# Ranking nanobody variants against an AIG2-like protein

The target is a gamma-glutamylcyclotransferase AIG2-like domain-containing protein from Flavobacteriaceae.

Target sequence: MHVFVYGTLMNDFKNSIAEFLRNNSTFIGKGITNGEIYDLGSFPGAVFDENSFNTIYGEVYKITSNIEAVISALDTYEGINDPTFNYYEKKEAFIQVHTTQIKASVYHFKKCPNGFKRIESGDYSKYLDSF

Starting nanobody, numbered sequentially: EVQLVESGGGLVQPGGSLRLSCAASGFKFSRYAMSWVRQAPGKGLEWIGRILARGTTQYNPSLESLVTISRDNSKNTLYLQMNSLRAEDTATYYCAREHYKAPRPGDLEALDVWGQGTTVTVSS

In silico complex, binder last:
């Protein structure tokens, strides 16, 4: 089970859910995929789109222990099936890690991105560090 | 160690102004949205406002005319400017760091690190 994270679950962020992911996973590598990423205030949202000319940067993990518990924690953190926090849906995407493509679960921003600032670099960590 | 330390509280006359400061340490301050919250004696917590990493502010509508929030990322410092203070503004004022995934302003459960607070007394 592979997951691609592009926001507050990345290694650079202090986050107990991100630590739970990392403690039960092998880090496969930094990855890229096609799409746009938006600043939603205190967290980002990525629109995964294989036809996009823009790039999303993130990290790929292979979950190796406590798989059901880790997936449940990630889904809860991302609000999957939560009517009060309903920004994402789960999909699969192909992520390029070095010269290899890996099929991974992603949290796709499912709302209209109009009105949100697009993060032109596609890199949420670098975006936040620019301020 | 992650820390927030408020300062600048004290006694102020009605109609006066006061600027509170919040010094942050132990984390990358510039990456976080930050909030101010107050608690009047015998009352519950009242969210005042927040400032995003990029500098955009959002306020509790009932306090919007009273307050201005700013930040200086080079000094790891958050500010609250209060004007035209009244006796009902007597409270302990806290700064707090927003946990990631705070989609709505004013969600107090999204605040993961709190300062100890600074007390403001507005005395007639």
């Amino acid at each position: 089970m592979h997951v691609f994270v592009y926001g507050t679950l990345m290694n650079d962020f202090k986050n107990s859910i991100a630590e739970f992911l990392r403690n039960n996973s092998t880090f496969i590598g930094k990855g890229i995929t096609n799409g746009e990423i938006y600043d939603l205030g205190s967290f980002p949202g990525a629109v995964f789109d294989e036809n996009s000319f823009n790039t999303i940067y993130g990290e790929v993990y292979k979950i190796t222990s406590n798989i059901e518990a880790v997936i449940s924690a990630l889904d809860t953190y991302e609000g999957i099936n939560d009517p009060t926090f309903n920004y994402y849906e789960k999909k699969e995407a192909f992520i390029q890690v070095h010269t290899t493509q890996i099929k991974a679960s992603v949290y796709h921003f499912k709302k209209c991105p109009n009105g949100f600032k697009r993060i032109e670099s596609g890199d949420y960590s670098k975006y936040l560090d620019s301020f | 160690e992650v820390q927030l330390v408020e300062s600048g509280g004290g006694l102020v006359q009605p109609g006066g102004s006061l600027r509170l400061s919040c010094a942050a340490s132990g984390f990358k301050f510039s990456r976080y949205a930050m909030s101010w919250v107050r608690q009047a004696p015998g009352k519950g917590l009242e969210w005042i406002g927040r400032i995003l990493a990029r500098g955009t502010t959002q306020y509790n509508p009932s306090l919007e005319s009273l307050v201005t929030i700013s930040r200086d990322n080079s000094k790891n410092t958050l500010y609250l400017q209060m004007n035209s203070l009244r006796a009902e503004d007597t409270a302990t004022y806290y700064c707090a760091r927003e946990h990631y995934k705070a989609p709505r302003p004013g969600d107090l459960e999204a605040l993961d690190v709190w300062g100890q607070g600074t007390t403001v007394t507005v005395s007639s």

All structures and outcomes here are computed predictions, not measurements.

## K28R and L52Q

Q: The binder's Lys28 (CDR1) grazes target Asp129, and its Leu52 (CDR2) rests on target Gly41. How is predicted binding affected by K28R with L52Q?

A: Negatively, so the starting design remains the reference, the best design so far. No reliable pose emerges. Polar glutamine may suit Gly41 poorly, though neither substitution is tested alone.

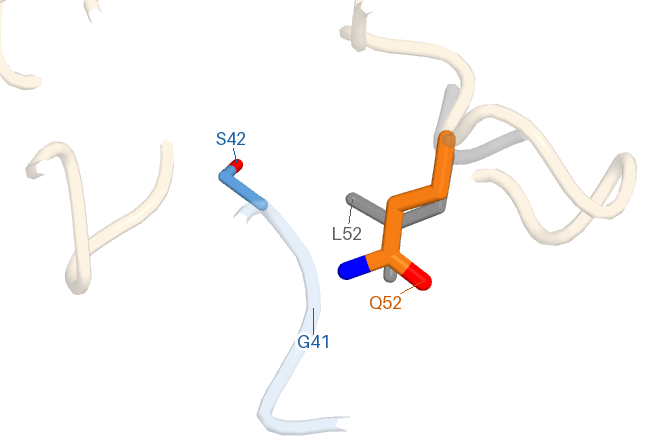
L52Q, with the old side chain gray, the new one orange, and target Gly41 and Ser42 blue. The close-ups each come from a single predicted structure, whose polar contacts are dashed; some don't hold up in repeat predictions, and the text doesn't count them.

## A53P and P103Y

Q: Ala53 (CDR2) skims target Leu128 and Phe131, while Pro103 (CDR3) meets target Phe85. What would you expect A53P with P103Y to do to binding?

A: Probably strengthen it, and this variant becomes the reference. Pro53 settles against target Leu128, Tyr103 spans target Phe43 and Phe85, and binder Arg50 gains a hydrogen bond to target Ser42. A stiffer CDR2, broader aromatic packing or both could help.

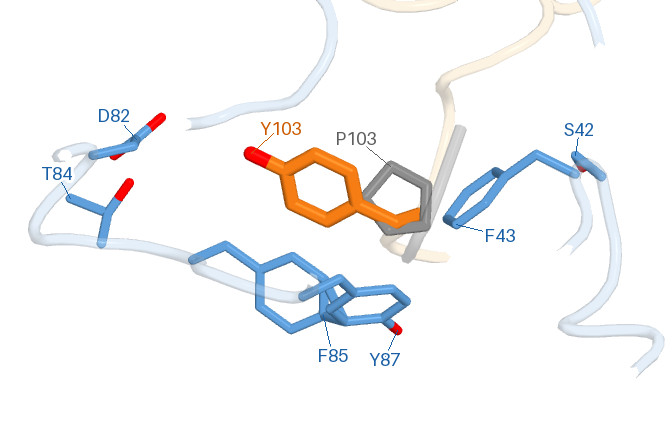
P103Y with target Phe43, Thr84, Phe85 and Tyr87.

## Y32Q

Q: Tyr32 (CDR1) hydrogen-bonds to the backbone of target Lys14. Is the Y32Q variant predicted to hold on more tightly?

A: Seemingly not; its predicted grip stays similar, and the reference stands. Gln32 makes no lasting contact, suggesting that the hydrogen bond contributes little.

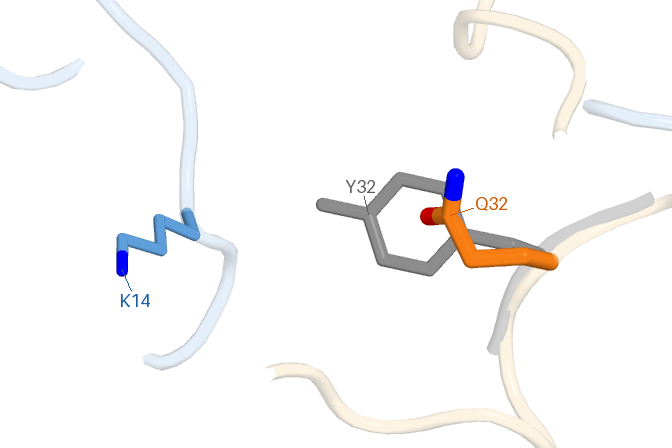
Y32Q beside target Lys14.

## R31K and R50I

Q: Arg31 (CDR1) forms salt bridges with target Asp12 and Asp129, bonds to Asp12's backbone and touches Phe13 and Leu128. Arg50 (CDR2) bonds to target Ser42. My budget only covers improvements, so does R31K with R50I qualify?

A: It doesn't; predicted binding falls sharply, with no convincing pose. Lysine keeps the charge, so arginine's shape or the Ser42 bond may be what is missing.

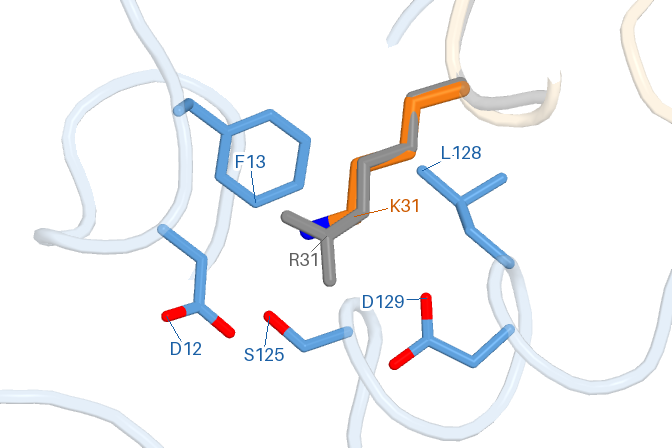
R31K overlaid on the reference pose, near target Asp12, Phe13 and Asp129.

## R31E and R54K

Q: Binder Arg31 pairs with target Asp12 and Asp129. Arg54 (CDR2) pairs with target Asp39 and lies against Lys117 and Phe131. True or false: R31E with R54K changes predicted binding very little.

A: False; predicted binding deteriorates greatly, and the pose is uncertain. The aspartates plausibly repel glutamate, though the shorter Lys54 may also contribute.

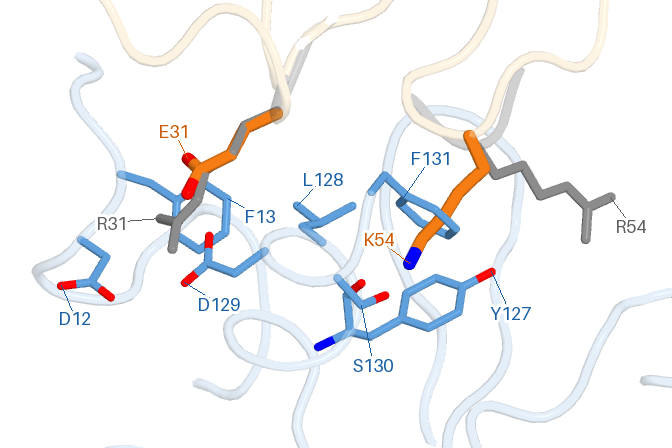
R31E and R54K overlaid on the reference pose, near target Asp12, Asp129 and Phe131.

## R54P and Y100W

Q: Binder Arg54 reaches target Asp39, while Tyr100 (CDR3) nestles against target Thr8, Phe13 and Asn15. Is weaker binding expected from R54P with Y100W?

A: Yes, much weaker binding is predicted, without a dependable pose. Proline cannot form the salt bridge and may distort CDR2, while tryptophan may be too bulky.

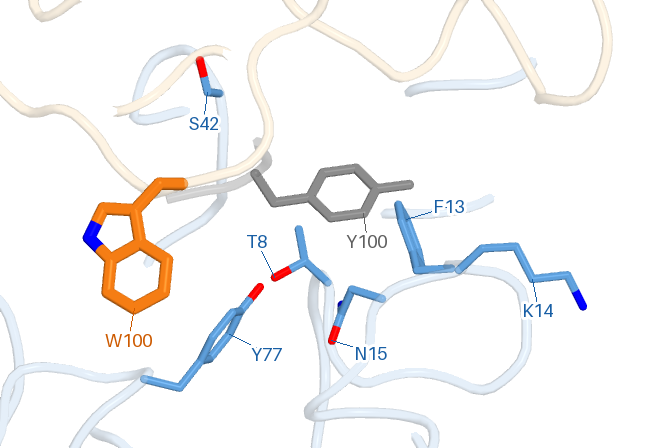
Y100W overlaid on the reference pose, near target Thr8, Phe13 and Asn15.

## Y100L and Y103P

Q: Binder Tyr100 touches target Thr8, Phe13 and Asn15, and binder Tyr103 covers target Phe43 and Phe85. How do Y100L and Y103P affect predicted binding?

A: Negatively. Leu100 keeps the same neighbors, but Pro103 misses Phe43, and binder Arg31 loses its bond to the target backbone. Reduced aromatic surface at either position could explain the drop.

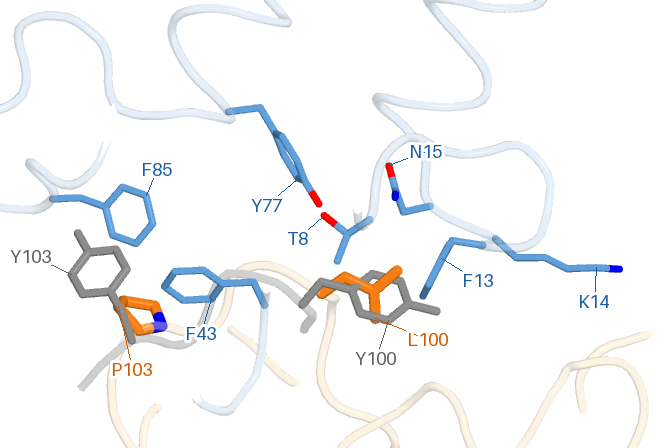
Y100L and Y103P with target Thr8, Phe13, Phe43 and Phe85.

## Y32E and A102L

Q: Binder Tyr32 bonds to target Lys14, and Ala102 (CDR3) brushes target Ser42 and Phe43. What should we expect Y32E with A102L to do to binding?

A: Probably weaken it severely; no clear pose is predicted. Since glutamine is tolerated at 32, the added negative charge or crowding by Leu102 seems a likelier cause than losing tyrosine.

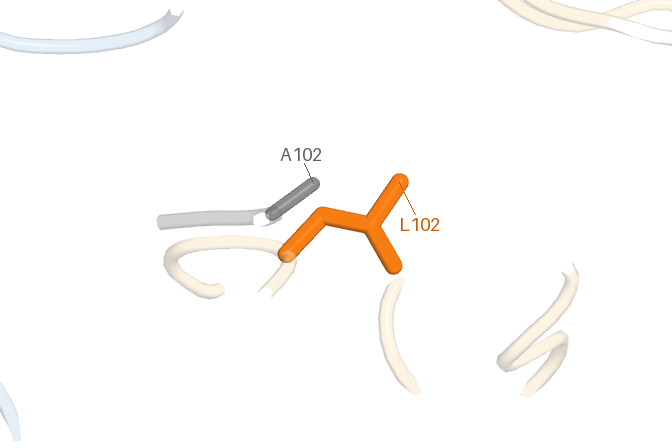
A102L, with no target residue close enough to draw.

## L52H and P53L

Q: In CDR2, Leu52 sits on target Gly41 and Pro53 on target Leu128. Do L52H and P53L tighten the predicted hold?

A: Seemingly not; the modelled grip loosens greatly, and the binder cannot be placed reliably. Histidine's polarity or the loss of proline's rigidity may unsettle the loop.

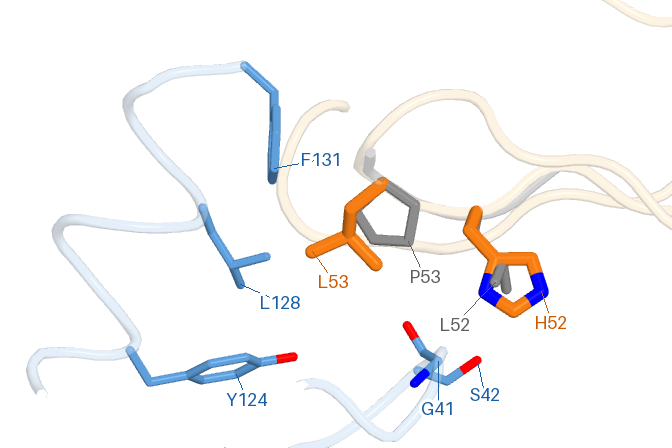
L52H and P53L overlaid on the reference pose, near target Gly41 and Leu128.

## R31G and K101S

Q: Binder Arg31 bridges target Asp12 and Asp129. Lys101 (CDR3) lies along target Phe43 and Tyr77, pairs with Glu78 and bonds to Tyr88. Does R31G with K101S qualify as an improvement?

A: It doesn't; predicted binding drops steeply, leaving no trustworthy pose. Removing both long side chains presumably sacrifices packing and polar contacts together.

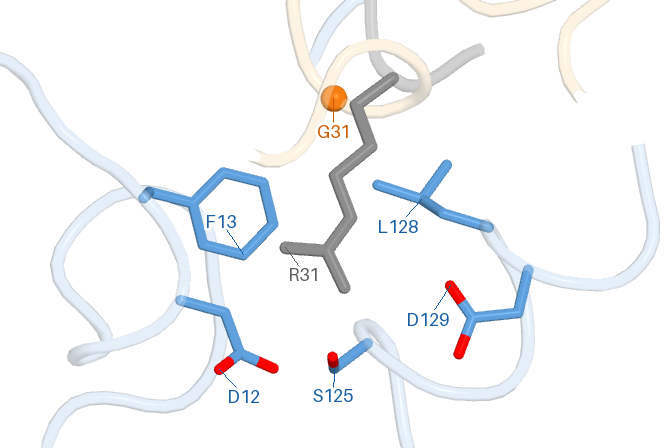
R31G with target Asp12, Phe13, Leu128 and Asp129.

## S30R

Q: Ser30 (CDR1) only just reaches target Leu128. True or false: S30R changes predicted binding very little.

A: False; predicted binding improves, making this the reference. Arg30 leans on target Asp129 and hydrogen-bonds to its backbone. Its reach probably helps, and positive charge may suit this acidic neighborhood.

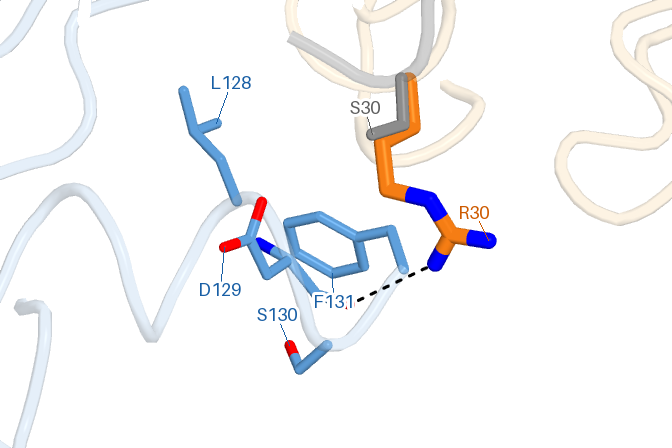
S30R with target Leu128, Asp129, Ser130 and Phe131.

## R54K and Y103L

Q: Binder Arg54 pairs with target Asp39. Binder Tyr103 now contacts target Phe43, Phe85 and Tyr87 and bonds to Thr84. Would one expect R54K with Y103L to bind less well?

A: Yes, far weaker binding is expected, and the pose is unresolved. Leucine may fit the aromatic patch poorly, and lysine may not reproduce arginine's geometry.

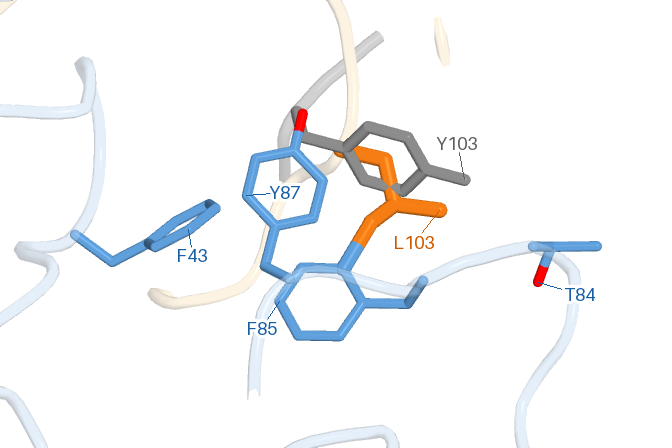
Y103L with target Phe43, Thr84, Phe85 and Tyr87.

## R54A

Q: Binder Arg54 engages target Asp39, Lys117 and Phe131. How does R54A alone affect predicted binding?

A: Negatively. Ala54 retains only Phe131, and binder Tyr103 loses its bond to target Thr84, although binder Lys101 gains one to target Tyr88. The missing salt bridge and packing probably account for the decline.

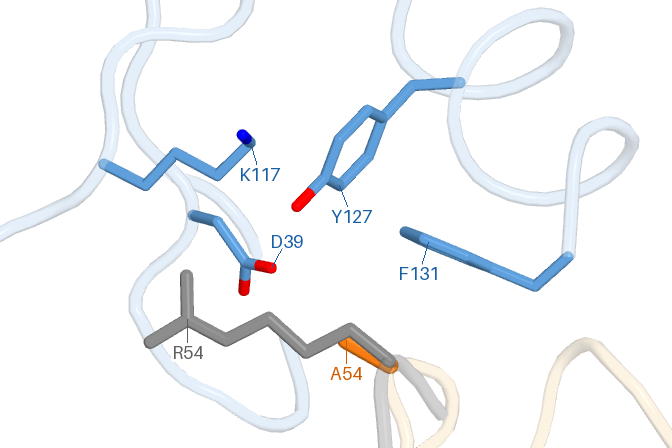
R54A with target Asp39, Lys117 and Phe131.

## R31H and R50P

Q: Binder Arg31 pairs with target Asp12 and Asp129, and binder Arg50 bonds to target Ser42. What would you predict R31H with R50P does to binding?

A: Probably weakens it greatly. His31 lacks the salt bridges but stays packed and hydrogen-bonds to Asp129. Pro50 loses Ser42, and contacts shift across all three CDRs, hinting that proline disturbs the binder's shape.

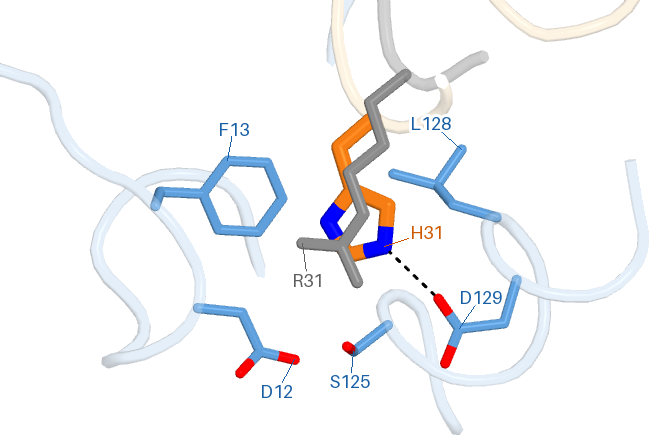
R31H with target Asp12, Phe13, Ser125, Leu128 and Asp129.

## R31Y and L52F

Q: Binder Arg31 touches target Phe13 and Leu128 besides the aspartates, and binder Leu52 covers target Gly41. Is the R31Y and L52F variant expected to hold on more tightly?

A: Seemingly yes, by prediction, and it becomes the reference. Tyr31 packs against Asp12, Phe13, Leu128 and Asp129, hydrogen-bonding to the last, while Phe52 stays on Gly41. Ring packing may replace the salt bridges, and a flat ring may suit glycine's exposed backbone. Neither substitution can be credited alone.

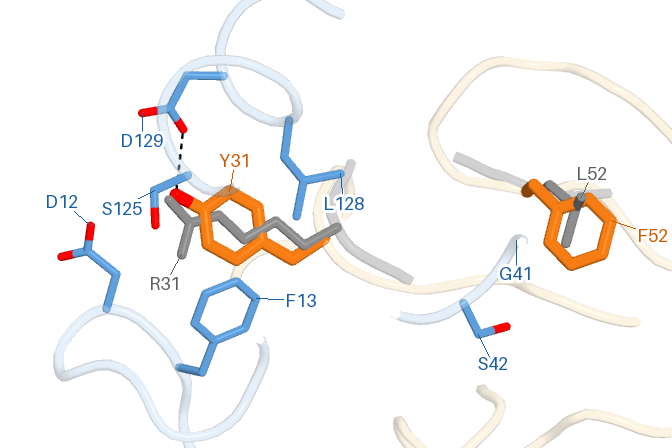
R31Y and L52F with target Asp12, Phe13, Gly41 and Asp129.

## R30L and F52G

Q: Binder Arg30 bonds to target Asp129, and binder Phe52 lies over target Gly41. Does R30L with F52G earn a place on an improvements-only budget?

A: It doesn't; computed binding plunges, with no credible pose. Leucine's side chain cannot hydrogen-bond and glycine offers none to pack, so both may contribute.

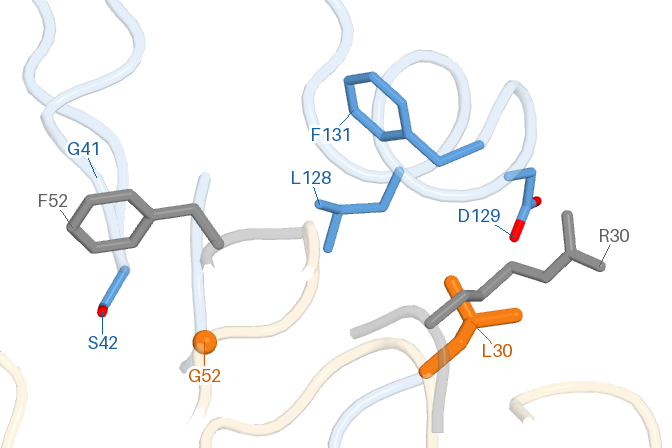
R30L and F52G with target Gly41, Leu128 and Asp129.

## Y31H

Q: Binder Tyr31 sits among target Asp12, Phe13 and Leu128 and bonds to Asp129. True or false: Y31H changes predicted binding very little.

A: True, and the reference keeps tyrosine. His31 loses Asp129 but retains the other contacts, so ring packing may suffice. This also points to R50P as the likelier problem in its earlier pairing with R31H.

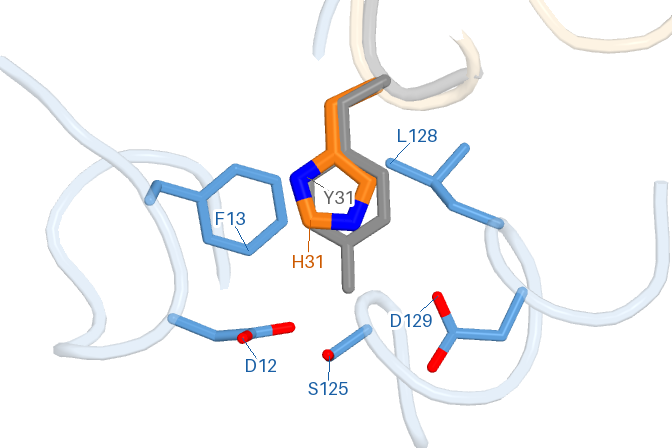
Y31H with target Asp12, Phe13, Leu128 and Asp129.

## R30L and Y100L

Q: Binder Arg30 bonds to target Asp129's backbone, and binder Tyr100 touches target Thr8 and Phe13. Is weaker binding expected from R30L with Y100L?

A: Yes, much weaker binding is predicted. Leu30 touches target Leu128 and Asp129 without the hydrogen bond, while Leu100 keeps tyrosine's partners. That bond may matter, but the contacts don't fully explain so large a loss.

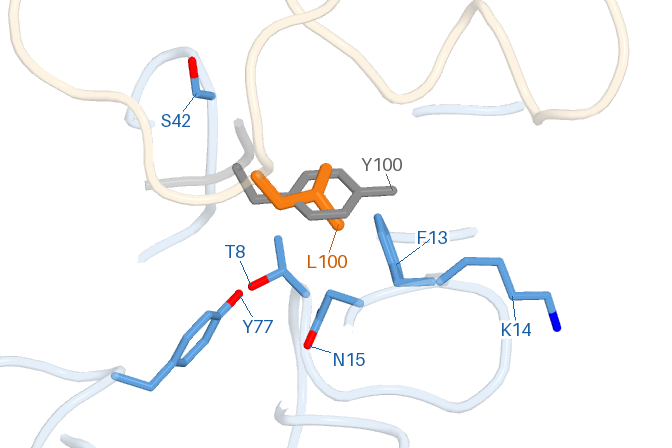
Y100L with target Thr8, Phe13 and Asn15.

## What this target wants

The best design carries S30R, R31Y, L52F, A53P and P103Y. It has a confidently modelled interface and is predicted to bind far better than the start.

Final sequence: EVQLVESGGGLVQPGGSLRLSCAASGFKFRYYAMSWVRQAPGKGLEWIGRIFPRGTTQYNPSLESLVTISRDNSKNTLYLQMNSLRAEDTATYYCAREHYKAYRPGDLEALDVWGQGTTVTVSS

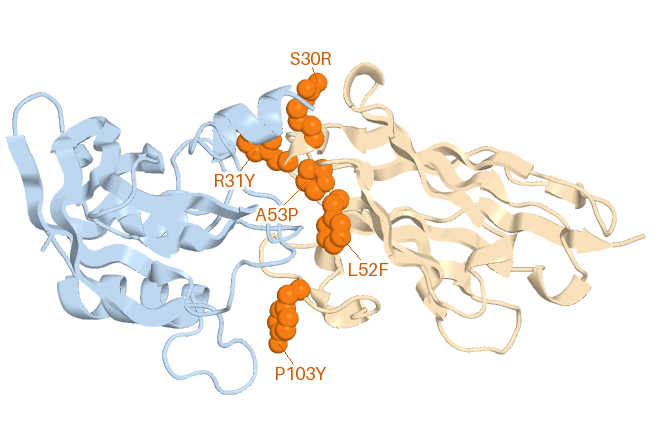
The final complex, with the target pale blue, the binder pale orange and the substituted side chains as orange spheres.

In CDR1, the predictions favor arginine at 30, reaching target Asp129. Position 31 appears to need a sizeable polar side chain against target Asp12, Phe13 and Leu128, with tyrosine and histidine performing similarly.

In CDR2, they favor Arg54 paired with target Asp39. The best design also places Arg50 at target Ser42, Phe52 on target Gly41 and Pro53 on target Leu128.

In CDR3, they favor Tyr100 against target Thr8 and Phe13, Lys101 paired with target Glu78, a small Ala102 whose backbone bonds to target Ser42, and Tyr103 on the target's Phe43, Phe85 and Tyr87 patch.

The predictions argue against shortening Arg30 or Arg54. More tentatively, because these substitutions come in pairs, they disfavor acidic residues at 31 or 32, lysine or glycine at 31, proline at 50 or 54, polar residues or glycine at 52, and replacing either Tyr100 or Tyr103.